Reading an antibody interface on a UPF0033 domain-containing protein

The surface this antibody covers is a mixed patch: a helix offering Gln28, Lys31, Val32 and Glu35, strand residues Leu13, Asp14 and Glu40, and Asn37 in a loop, with Glu11 nearby. Greasy spots sit among several acids. The target is a UPF0033 domain-containing protein from Alphaproteobacteria, and the sequence shown may be only one of its domains. Structures and binding outcomes alike are computed by models, not measured, so experiments could disagree.

Target sequence: MLGYPSKLDAEQLDLDLKGLKCPITILQTKKVLREMNVGELVKVQATDPATVRDFKLLCKTGGHKLLSSSDLDGVFTFVIKKGE

Starting antibody, heavy then light chain: VH: DVQLQESGPSLVKPSQTLSLTCSVTGDSITNNGWSWIRKFPGNRLEYMGYVGSVGLPRYNPSLKSRISITRDTSKNQYYLDLNSVTTEDTATYYCANLSGDYWGQGTLVTVSA VL: DIVLTQSPATLSVTPGNSVSLSCRASQSVSKNLHWYQQKSHESPRLLIKYASQSLSGIPSRFSGSGSGTDFTLSINSVETEDFGMYFCQQVHSFPYTFGGGTKLEIK

Co-folded model of the target and the binder:
């Protein structure tokens, strides 16, 4: 298993939504994005397959950038850049 | 009207954990993010960290593994724990909302043997 | 961390005159800069958000300008209640650092 460095960039947030389902996944992600400054990043982990389409739509309609989207053994990881 | 009030000890011995409570009235703590900020002797302000509206904390890297910011939504309170304090942690500690509109009155914590 | 340098460290002024306080960032913070006032034995009071946005309940003699690395807080016709410390804070990149402050005092 690849380990991730424990040192975090002060600008990156980690949001764990594993085990949660729509609409809670969307609502919590919106709350976090609201508290972020433009250009900051959040890494979101989820297990609800609906998040793949829901987060694409969230970013498109909210003006955020979905920088990456990946799936490893049912754990989806998204990196979202706060837009206007 | 949102009001914040810090509470906790005014004197802490070196190597102990400094623990403070911020009590919030006038709104639910789940509606905002909430910060801890301290002012050292000599008027230097340091942003220590915050806990967001979903409960997600962010910490100043300078405080790294020593700091914890948590909350209890049923009591409408959030907390600061600062481990392994030294005399350099002597400061006035403030709680504030994330946007800086509302601040507590501040509480002086002295770290002395 | 983004360093904010405030100048001058102390500014003496006769009430009725106008002043400008400077805050310089070590790198661009866009317009993500706030100004606070802090009087003795009081908590900080937010005066200006996002470089230039005025706030309800703050006298109109306070105004802010600037973008990028250079920011100014202007106080037109200083009043006796305005004396105290003034701090800038950047909210561009965490941790949201503060400047060292400018003390505004009576001349």

Residues are numbered sequentially along each chain. In the modelled starting complex, heavy-chain CDR-H2 does much of the work. Ser53 hydrogen-bonds to target Glu35, Val54 packs against Gln28, Lys31 and Val32, Leu56 lies on Asp14, and Arg58 pairs with Glu40. Heavy Leu98 rests on Glu35. From light-chain CDR-L3, the backbone of Val91 hydrogen-bonds to Asn37, Ser93 to Glu11, and Tyr96 to Asn37 and Glu40. Each trial below alters the working design, meaning the best one so far.

1. Should I prioritize heavy-chain R58I when choosing which binders to make? No, deprioritize it; predicted binding falls sharply. Arg58, in CDR-H2, packs on target Glu11 and Leu13 and forms a salt bridge with Glu40. With isoleucine, the model settles on no reliable binding pose. A likely reason is that isoleucine has no charge to offer Glu40. The working design stays as it is.

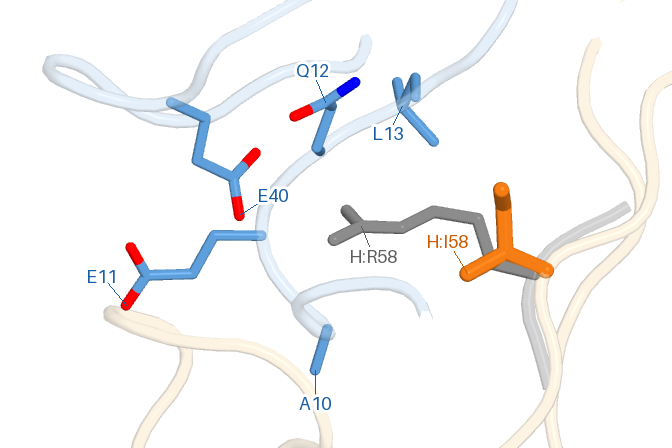
Heavy-chain R58I laid onto the earlier design's pose, with the old side chain gray, the new one orange, and target residues including Leu13 and Glu40 blue. Only one of the repeated predictions is pictured each time, with dashes for its possible hydrogen bonds; a bond that most other predictions lack is treated as absent in the text.

2. Good or bad for binding: heavy-chain G52I, R58Y and D101Y together? Bad, by a wide margin in the prediction. Gly52 in CDR-H2 only grazes target Glu35, and Asp101 in CDR-H3 has no steady contact, while Arg58 holds the salt bridge to Glu40. The triple variant has no dependable modelled pose. Tyrosine, too, lacks the positive charge that pairs with Glu40, which may contribute, but the three mutations cannot be separated here. None is kept.

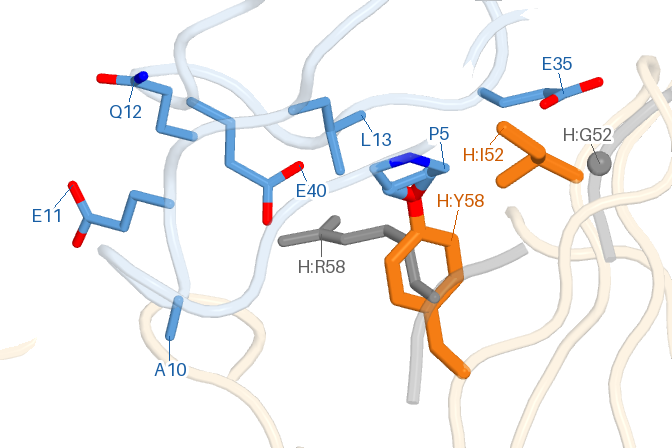
Heavy-chain R58Y and G52I, drawn with target residues including Leu13, Glu35 and Glu40.

3. Is the variant with heavy-chain N32E, L56I and L98F a stronger or weaker binder than the working design? Stronger, and predicted to be so by a large margin. In CDR-H1, residue 32 brushes Glu35 before and after. In CDR-H2, residue 56 moves its packing from target Asp14 to Leu15, and in CDR-H3, Phe98 keeps the packing on Glu35. Unmutated heavy Tyr50 also gains a side-chain hydrogen bond to the backbone of Glu35. Isoleucine against Leu15 is a plausible greasy match, but the trial cannot say which mutation earns the gain. All three carry forward.

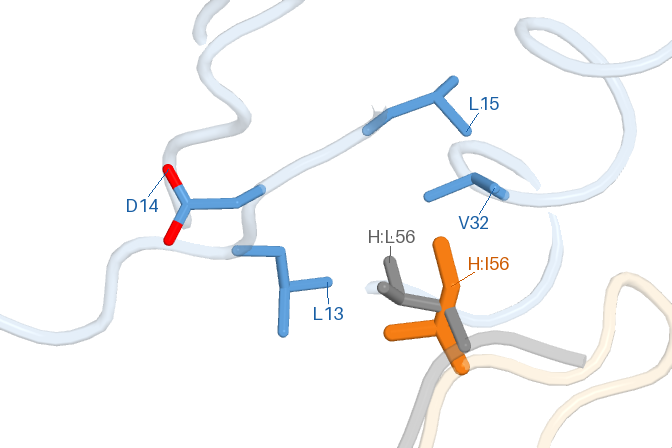
Heavy-chain L56I, drawn with target Leu13, Asp14, Leu15 and Val32.

4. Should I prioritize heavy-chain G52I with light-chain V91N and Y96N? No, deprioritize the set; predicted binding drops steeply. Heavy Gly52 still just grazes target Glu35. In CDR-L3, the backbone of light Val91 hydrogen-bonds to Asn37, and the side chain of light Tyr96 both hydrogen-bonds to and packs on that residue. The variant yields no trustworthy pose. Asparagine lacks tyrosine's aromatic ring for packing, a possible factor among three that remain tangled. The working design is unchanged.

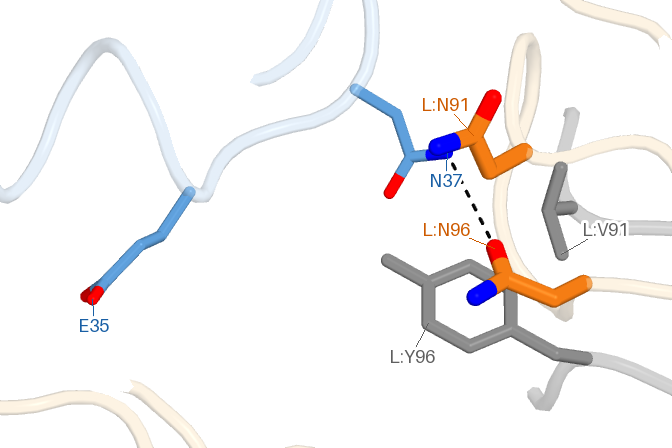
Light-chain Y96N and V91N, drawn with target Glu35 and Asn37.

5. Good or bad for binding: heavy-chain G52N alone? Bad, plainly though not drastically, according to the prediction. Asn52 lightly touches target Leu13, Val32 and Glu35, where glycine met only Glu35. Around it, heavy Ser53 gains packing on Lys31, while heavy Val54 loses its packing on Lys31 and heavy Arg58 loses Leu13. The added side chain probably disturbs its neighbours more than it helps. Glycine stays.

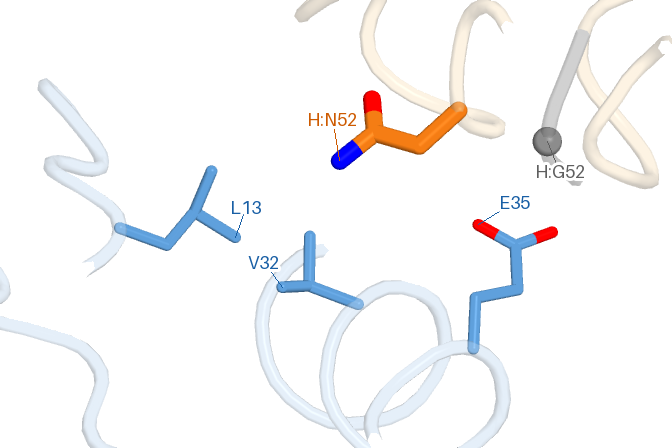
Heavy-chain G52N, drawn with target Leu13, Val32 and Glu35.

6. Is the variant with heavy-chain E32H and light-chain F94Y and Y96I a stronger or weaker binder than the working design? Weaker, by a large predicted margin. Heavy Glu32 grazes target Glu35. Light Phe94 lies lightly near Glu11, Asn37 and Glu40, and light Tyr96 bonds to and packs on Asn37. The model finds no convincing pose for the variant. Isoleucine cannot make a side-chain hydrogen bond to Asn37, which may matter, but the blame cannot be assigned. All three are dropped.

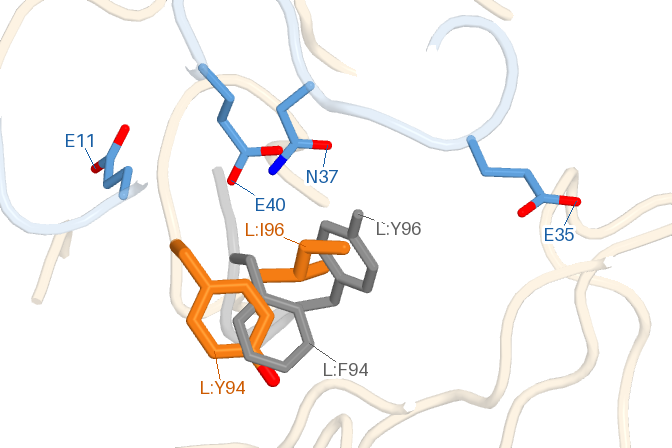
Light-chain Y96I and F94Y, drawn with target Glu11, Glu35, Asn37 and Glu40.

7. Should I prioritize heavy-chain G52N and S53H with light-chain V91T? No, deprioritize them; binding is predicted to fall heavily. Heavy Ser53 is well placed in CDR-H2, hydrogen-bonding to target Glu35 through both backbone and side chain, while the light Val91 backbone bonds to Asn37. No pose holds up once all three change. Histidine is much bulkier than serine and may not fit the same spot, though the mutations are not tested apart. The working design stands.

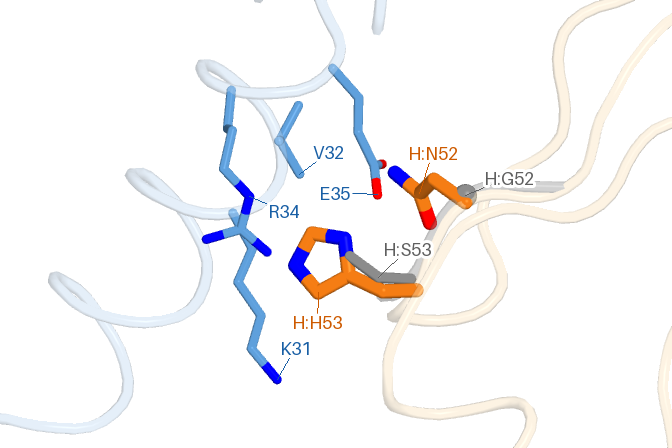
Heavy-chain S53H and G52N laid onto the earlier design's pose, with target Lys31, Val32, Arg34 and Glu35.

8. Good or bad for binding: heavy-chain I56G? Bad, and severely so in the prediction. Ile56, in CDR-H2, packs on target Leu15. Glycine brings no side chain to cover that leucine, which probably explains much of the loss, and the model no longer commits to a pose. Isoleucine remains.

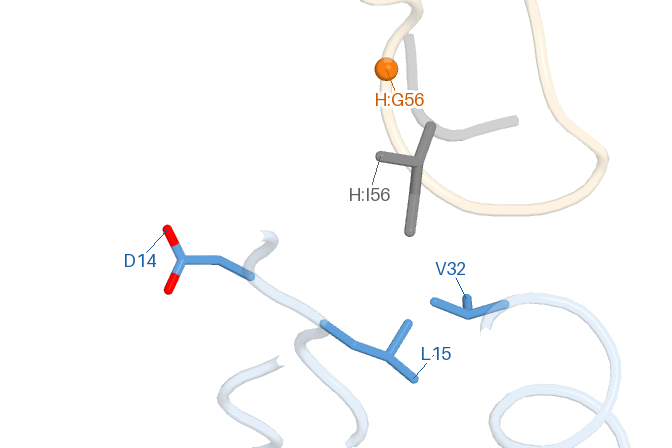
Heavy-chain I56G, drawn with target Asp14, Leu15 and Val32.

9. Is the heavy-chain V54H variant a stronger or weaker binder than the working design? Weaker, with a large predicted loss. Val54 sits in CDR-H2 against target Gln28, Lys31 and Val32. Histidine is larger and more polar, so it likely suits the greasy contact with Val32 less well. The modelled pose becomes unreliable, and valine is retained.

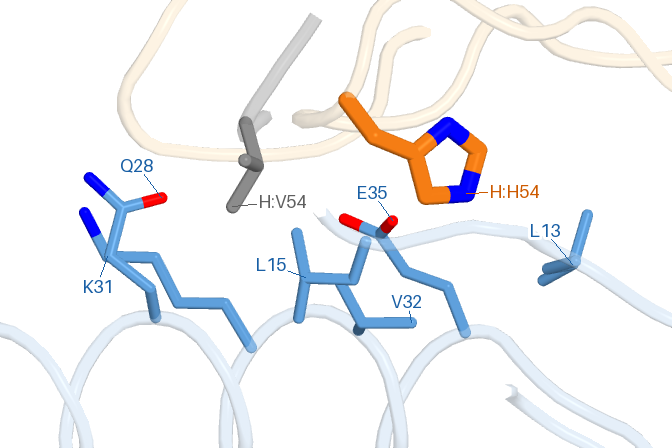
Heavy-chain V54H, drawn with target residues including Gln28, Lys31 and Val32.

10. Should I prioritize light-chain Y96R? No particular reason; predicted binding is about unchanged. Tyr96 gives up its hydrogen bond to and packing on target Asn37, and Arg96 finds no steady contact. The backbone hydrogen bonds from light Val91 and His92 to Asn37 vanish as well. The contacts do not explain why so much can go at so little predicted cost. With no gain, tyrosine stays.

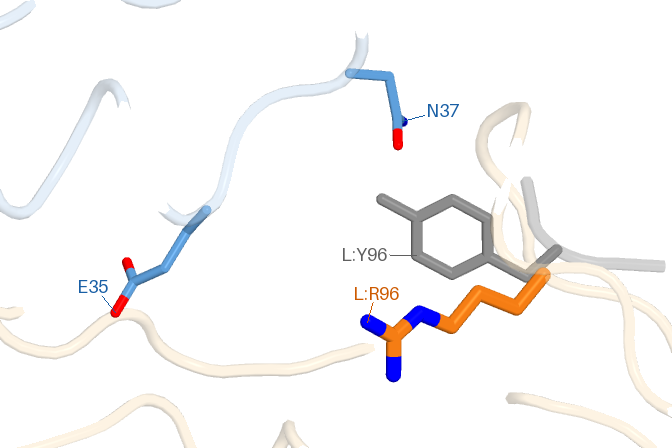
Light-chain Y96R, drawn with target Glu35 and Asn37.

11. Good or bad for binding: heavy-chain G52P? Bad, by a wide predicted margin. Gly52 has only a faint touch on target Glu35, yet proline there leaves the model without a credible pose. Adding bulk where glycine has no side chain is the likely problem. The mutation is not kept.

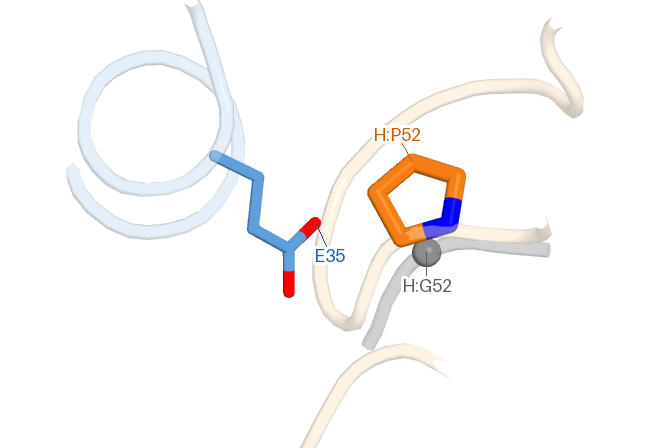
Heavy-chain G52P laid onto the earlier design's pose, with target Glu35.

12. Is the heavy-chain G52H variant a stronger or weaker binder than the working design? Weaker, and again the predicted drop is large. Histidine replaces the same small CDR-H2 residue beside target Glu35, and no firm pose emerges. Its polar ring might seem suited to an acid, but its size probably counts against it. Glycine holds its place.

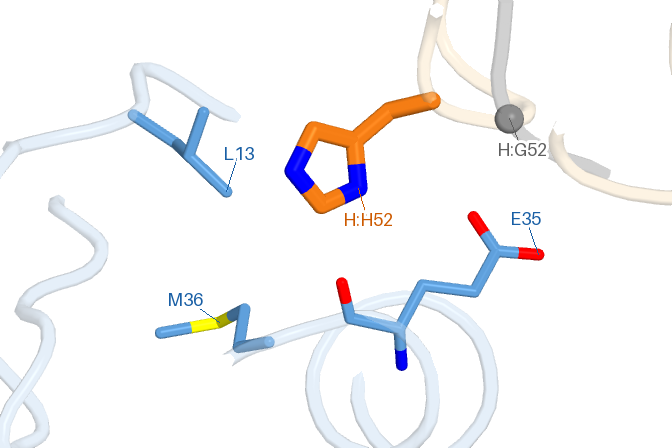
Heavy-chain G52H, drawn with target Leu13, Glu35 and Met36.

13. Should I prioritize heavy-chain Y50D? No, deprioritize it; predicted binding falls clearly, though not drastically. Tyr50, in CDR-H2, uses its side chain to hydrogen-bond to the backbone of target Glu35. Asp50 makes no steady contact, and heavy Phe98 loses its packing on Glu35. New packing of heavy Ile56 on Leu13 and a hydrogen bond from heavy Arg58 to Asn37 do not make up for it. A negative aspartate near an acidic glutamate is probably unwelcome. Tyrosine remains.

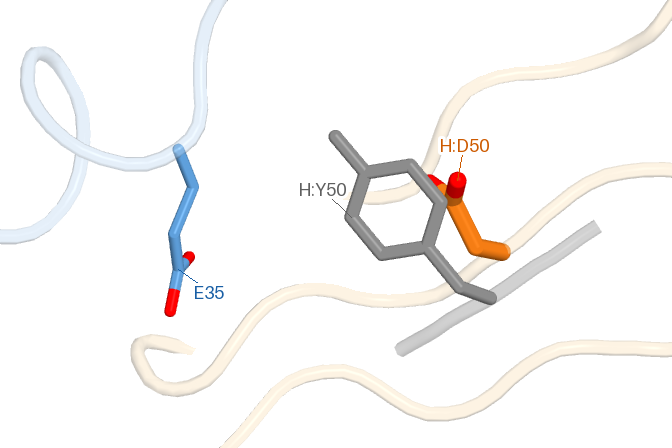
Heavy-chain Y50D, drawn with target Glu35.

14. Good or bad for binding: light-chain F94W? Neither good nor bad; the prediction puts it level with the working design. Both Phe94 and Trp94, in CDR-L3, lie lightly against target Glu11, Asn37 and Glu40. One aromatic replaces another at the edge of the interface, which likely explains the small effect. Phenylalanine is kept.

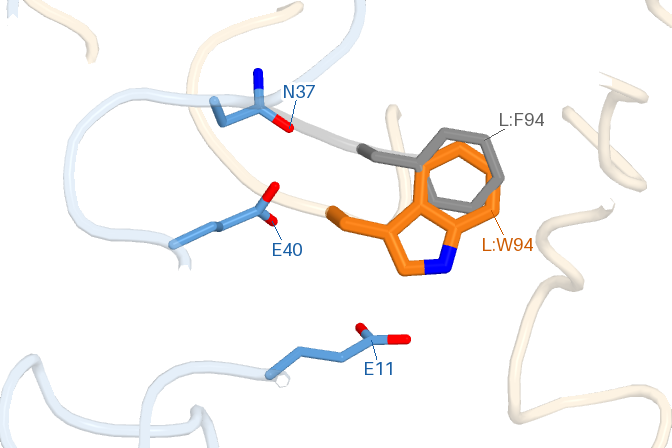
Light-chain F94W, drawn with target Glu11, Asn37 and Glu40.

15. Is the variant with heavy-chain E32L and G52L and light-chain F94Y a stronger or weaker binder than the working design? Weaker, by a large predicted margin. Yet its contacts look respectable: Leu52 packs on target Val32 and Glu35, heavy Val54 adds packing on Leu15, Leu32 still skims Glu35, and light Tyr94 stays near Asn37 and Glu40. The contacts do not account for the drop, and the three mutations cannot be told apart. None carries forward.

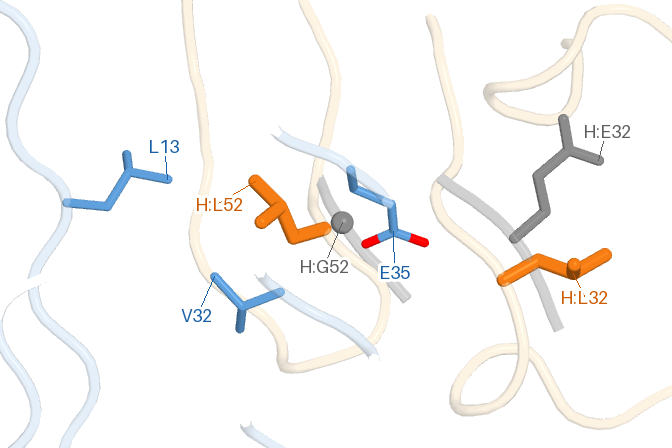
Heavy-chain G52L and E32L, drawn with target Leu13, Val32 and Glu35.

16. Should I prioritize heavy-chain V54W with light-chain V91N and H92T? No, deprioritize the group; predicted binding falls steeply. Heavy Val54 packs on target Gln28, Lys31 and Val32, while light Val91 and His92 each hydrogen-bond to Asn37 through the backbone. The variant loses any dependable pose. Tryptophan may be too large for valine's place, but the light-chain changes could share the blame. The working design is unaltered.

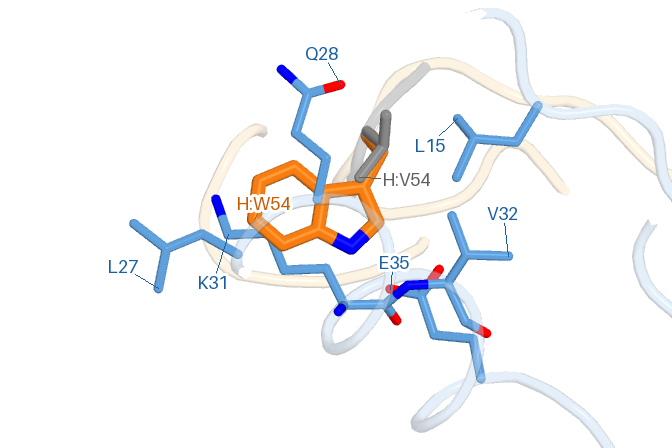
Heavy-chain V54W laid onto the earlier design's pose, with target residues including Gln28, Lys31 and Val32.

17. Good or bad for binding: heavy-chain W34R? Good, a plain improvement in the prediction. Residue 34 is in CDR-H1, but neither tryptophan nor arginine has a steady contact with the target. The listed contacts therefore leave the gain unexplained; any effect would have to be indirect. R34 joins the working design.

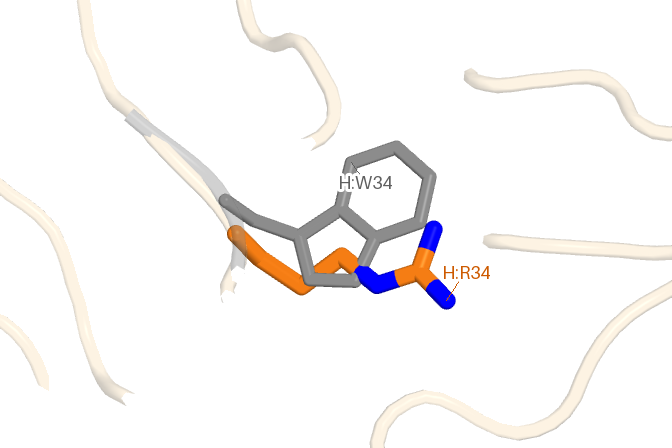
Heavy-chain W34R, with no target residue close enough to be drawn.

The best design overall carries heavy-chain N32E, W34R, L56I and L98F, with the light chain unchanged. It is predicted to bind far better than the starting antibody.

Final antibody, heavy then light chain: VH: DVQLQESGPSLVKPSQTLSLTCSVTGDSITNEGRSWIRKFPGNRLEYMGYVGSVGIPRYNPSLKSRISITRDTSKNQYYLDLNSVTTEDTATYYCANFSGDYWGQGTLVTVSA VL: DIVLTQSPATLSVTPGNSVSLSCRASQSVSKNLHWYQQKSHESPRLLIKYASQSLSGIPSRFSGSGSGTDFTLSINSVETEDFGMYFCQQVHSFPYTFGGGTKLEIK

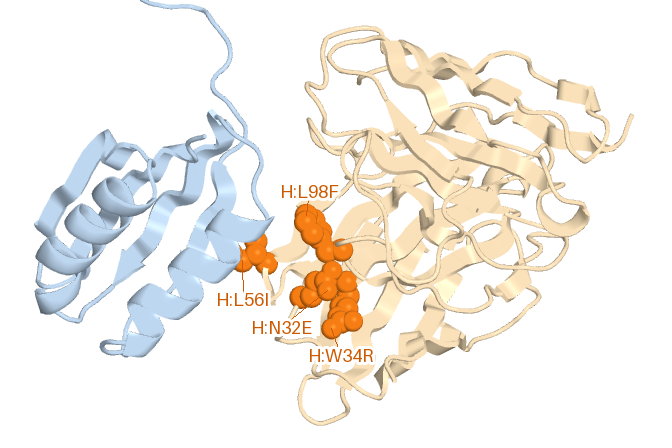
The whole final complex, with the target pale blue, the binder pale orange, and the side chains that differ from the start shown as orange spheres.

What does this target want from a binder? The predictions favor a heavy chain that covers Glu35 closely and fills the greasy spots around it. At heavy 50, they favor tyrosine, whose side chain reaches the backbone of Glu35, over an acid. At heavy 52, they favor glycine: asparagine, proline and histidine each do worse alone, and isoleucine and leucine appear only in failing combinations. Serine at 53 bonds to Glu35, though its replacement is tested only alongside others.

At heavy 54, a compact greasy valine suits Gln28, Lys31 and Val32; histidine alone is poor, and tryptophan fails in company. At 56, isoleucine covers Leu15, and glycine should be avoided. At 58, arginine answers the charge of Glu40, and isoleucine cannot. Phenylalanine at 98 packs on Glu35, but its share of the combined gain is unknown, as is that of glutamate at 32. Arginine at 34 is favored without a contact to explain it.

The light chain looks more forgiving, at least in part. Its CDR-L3 meets Asn37, yet arginine at 96 and tryptophan at 94 each leave the prediction about level. Changes at 91 and 92 appear only in losing combinations, so keeping valine and histidine there is the cautious choice, not a proven need.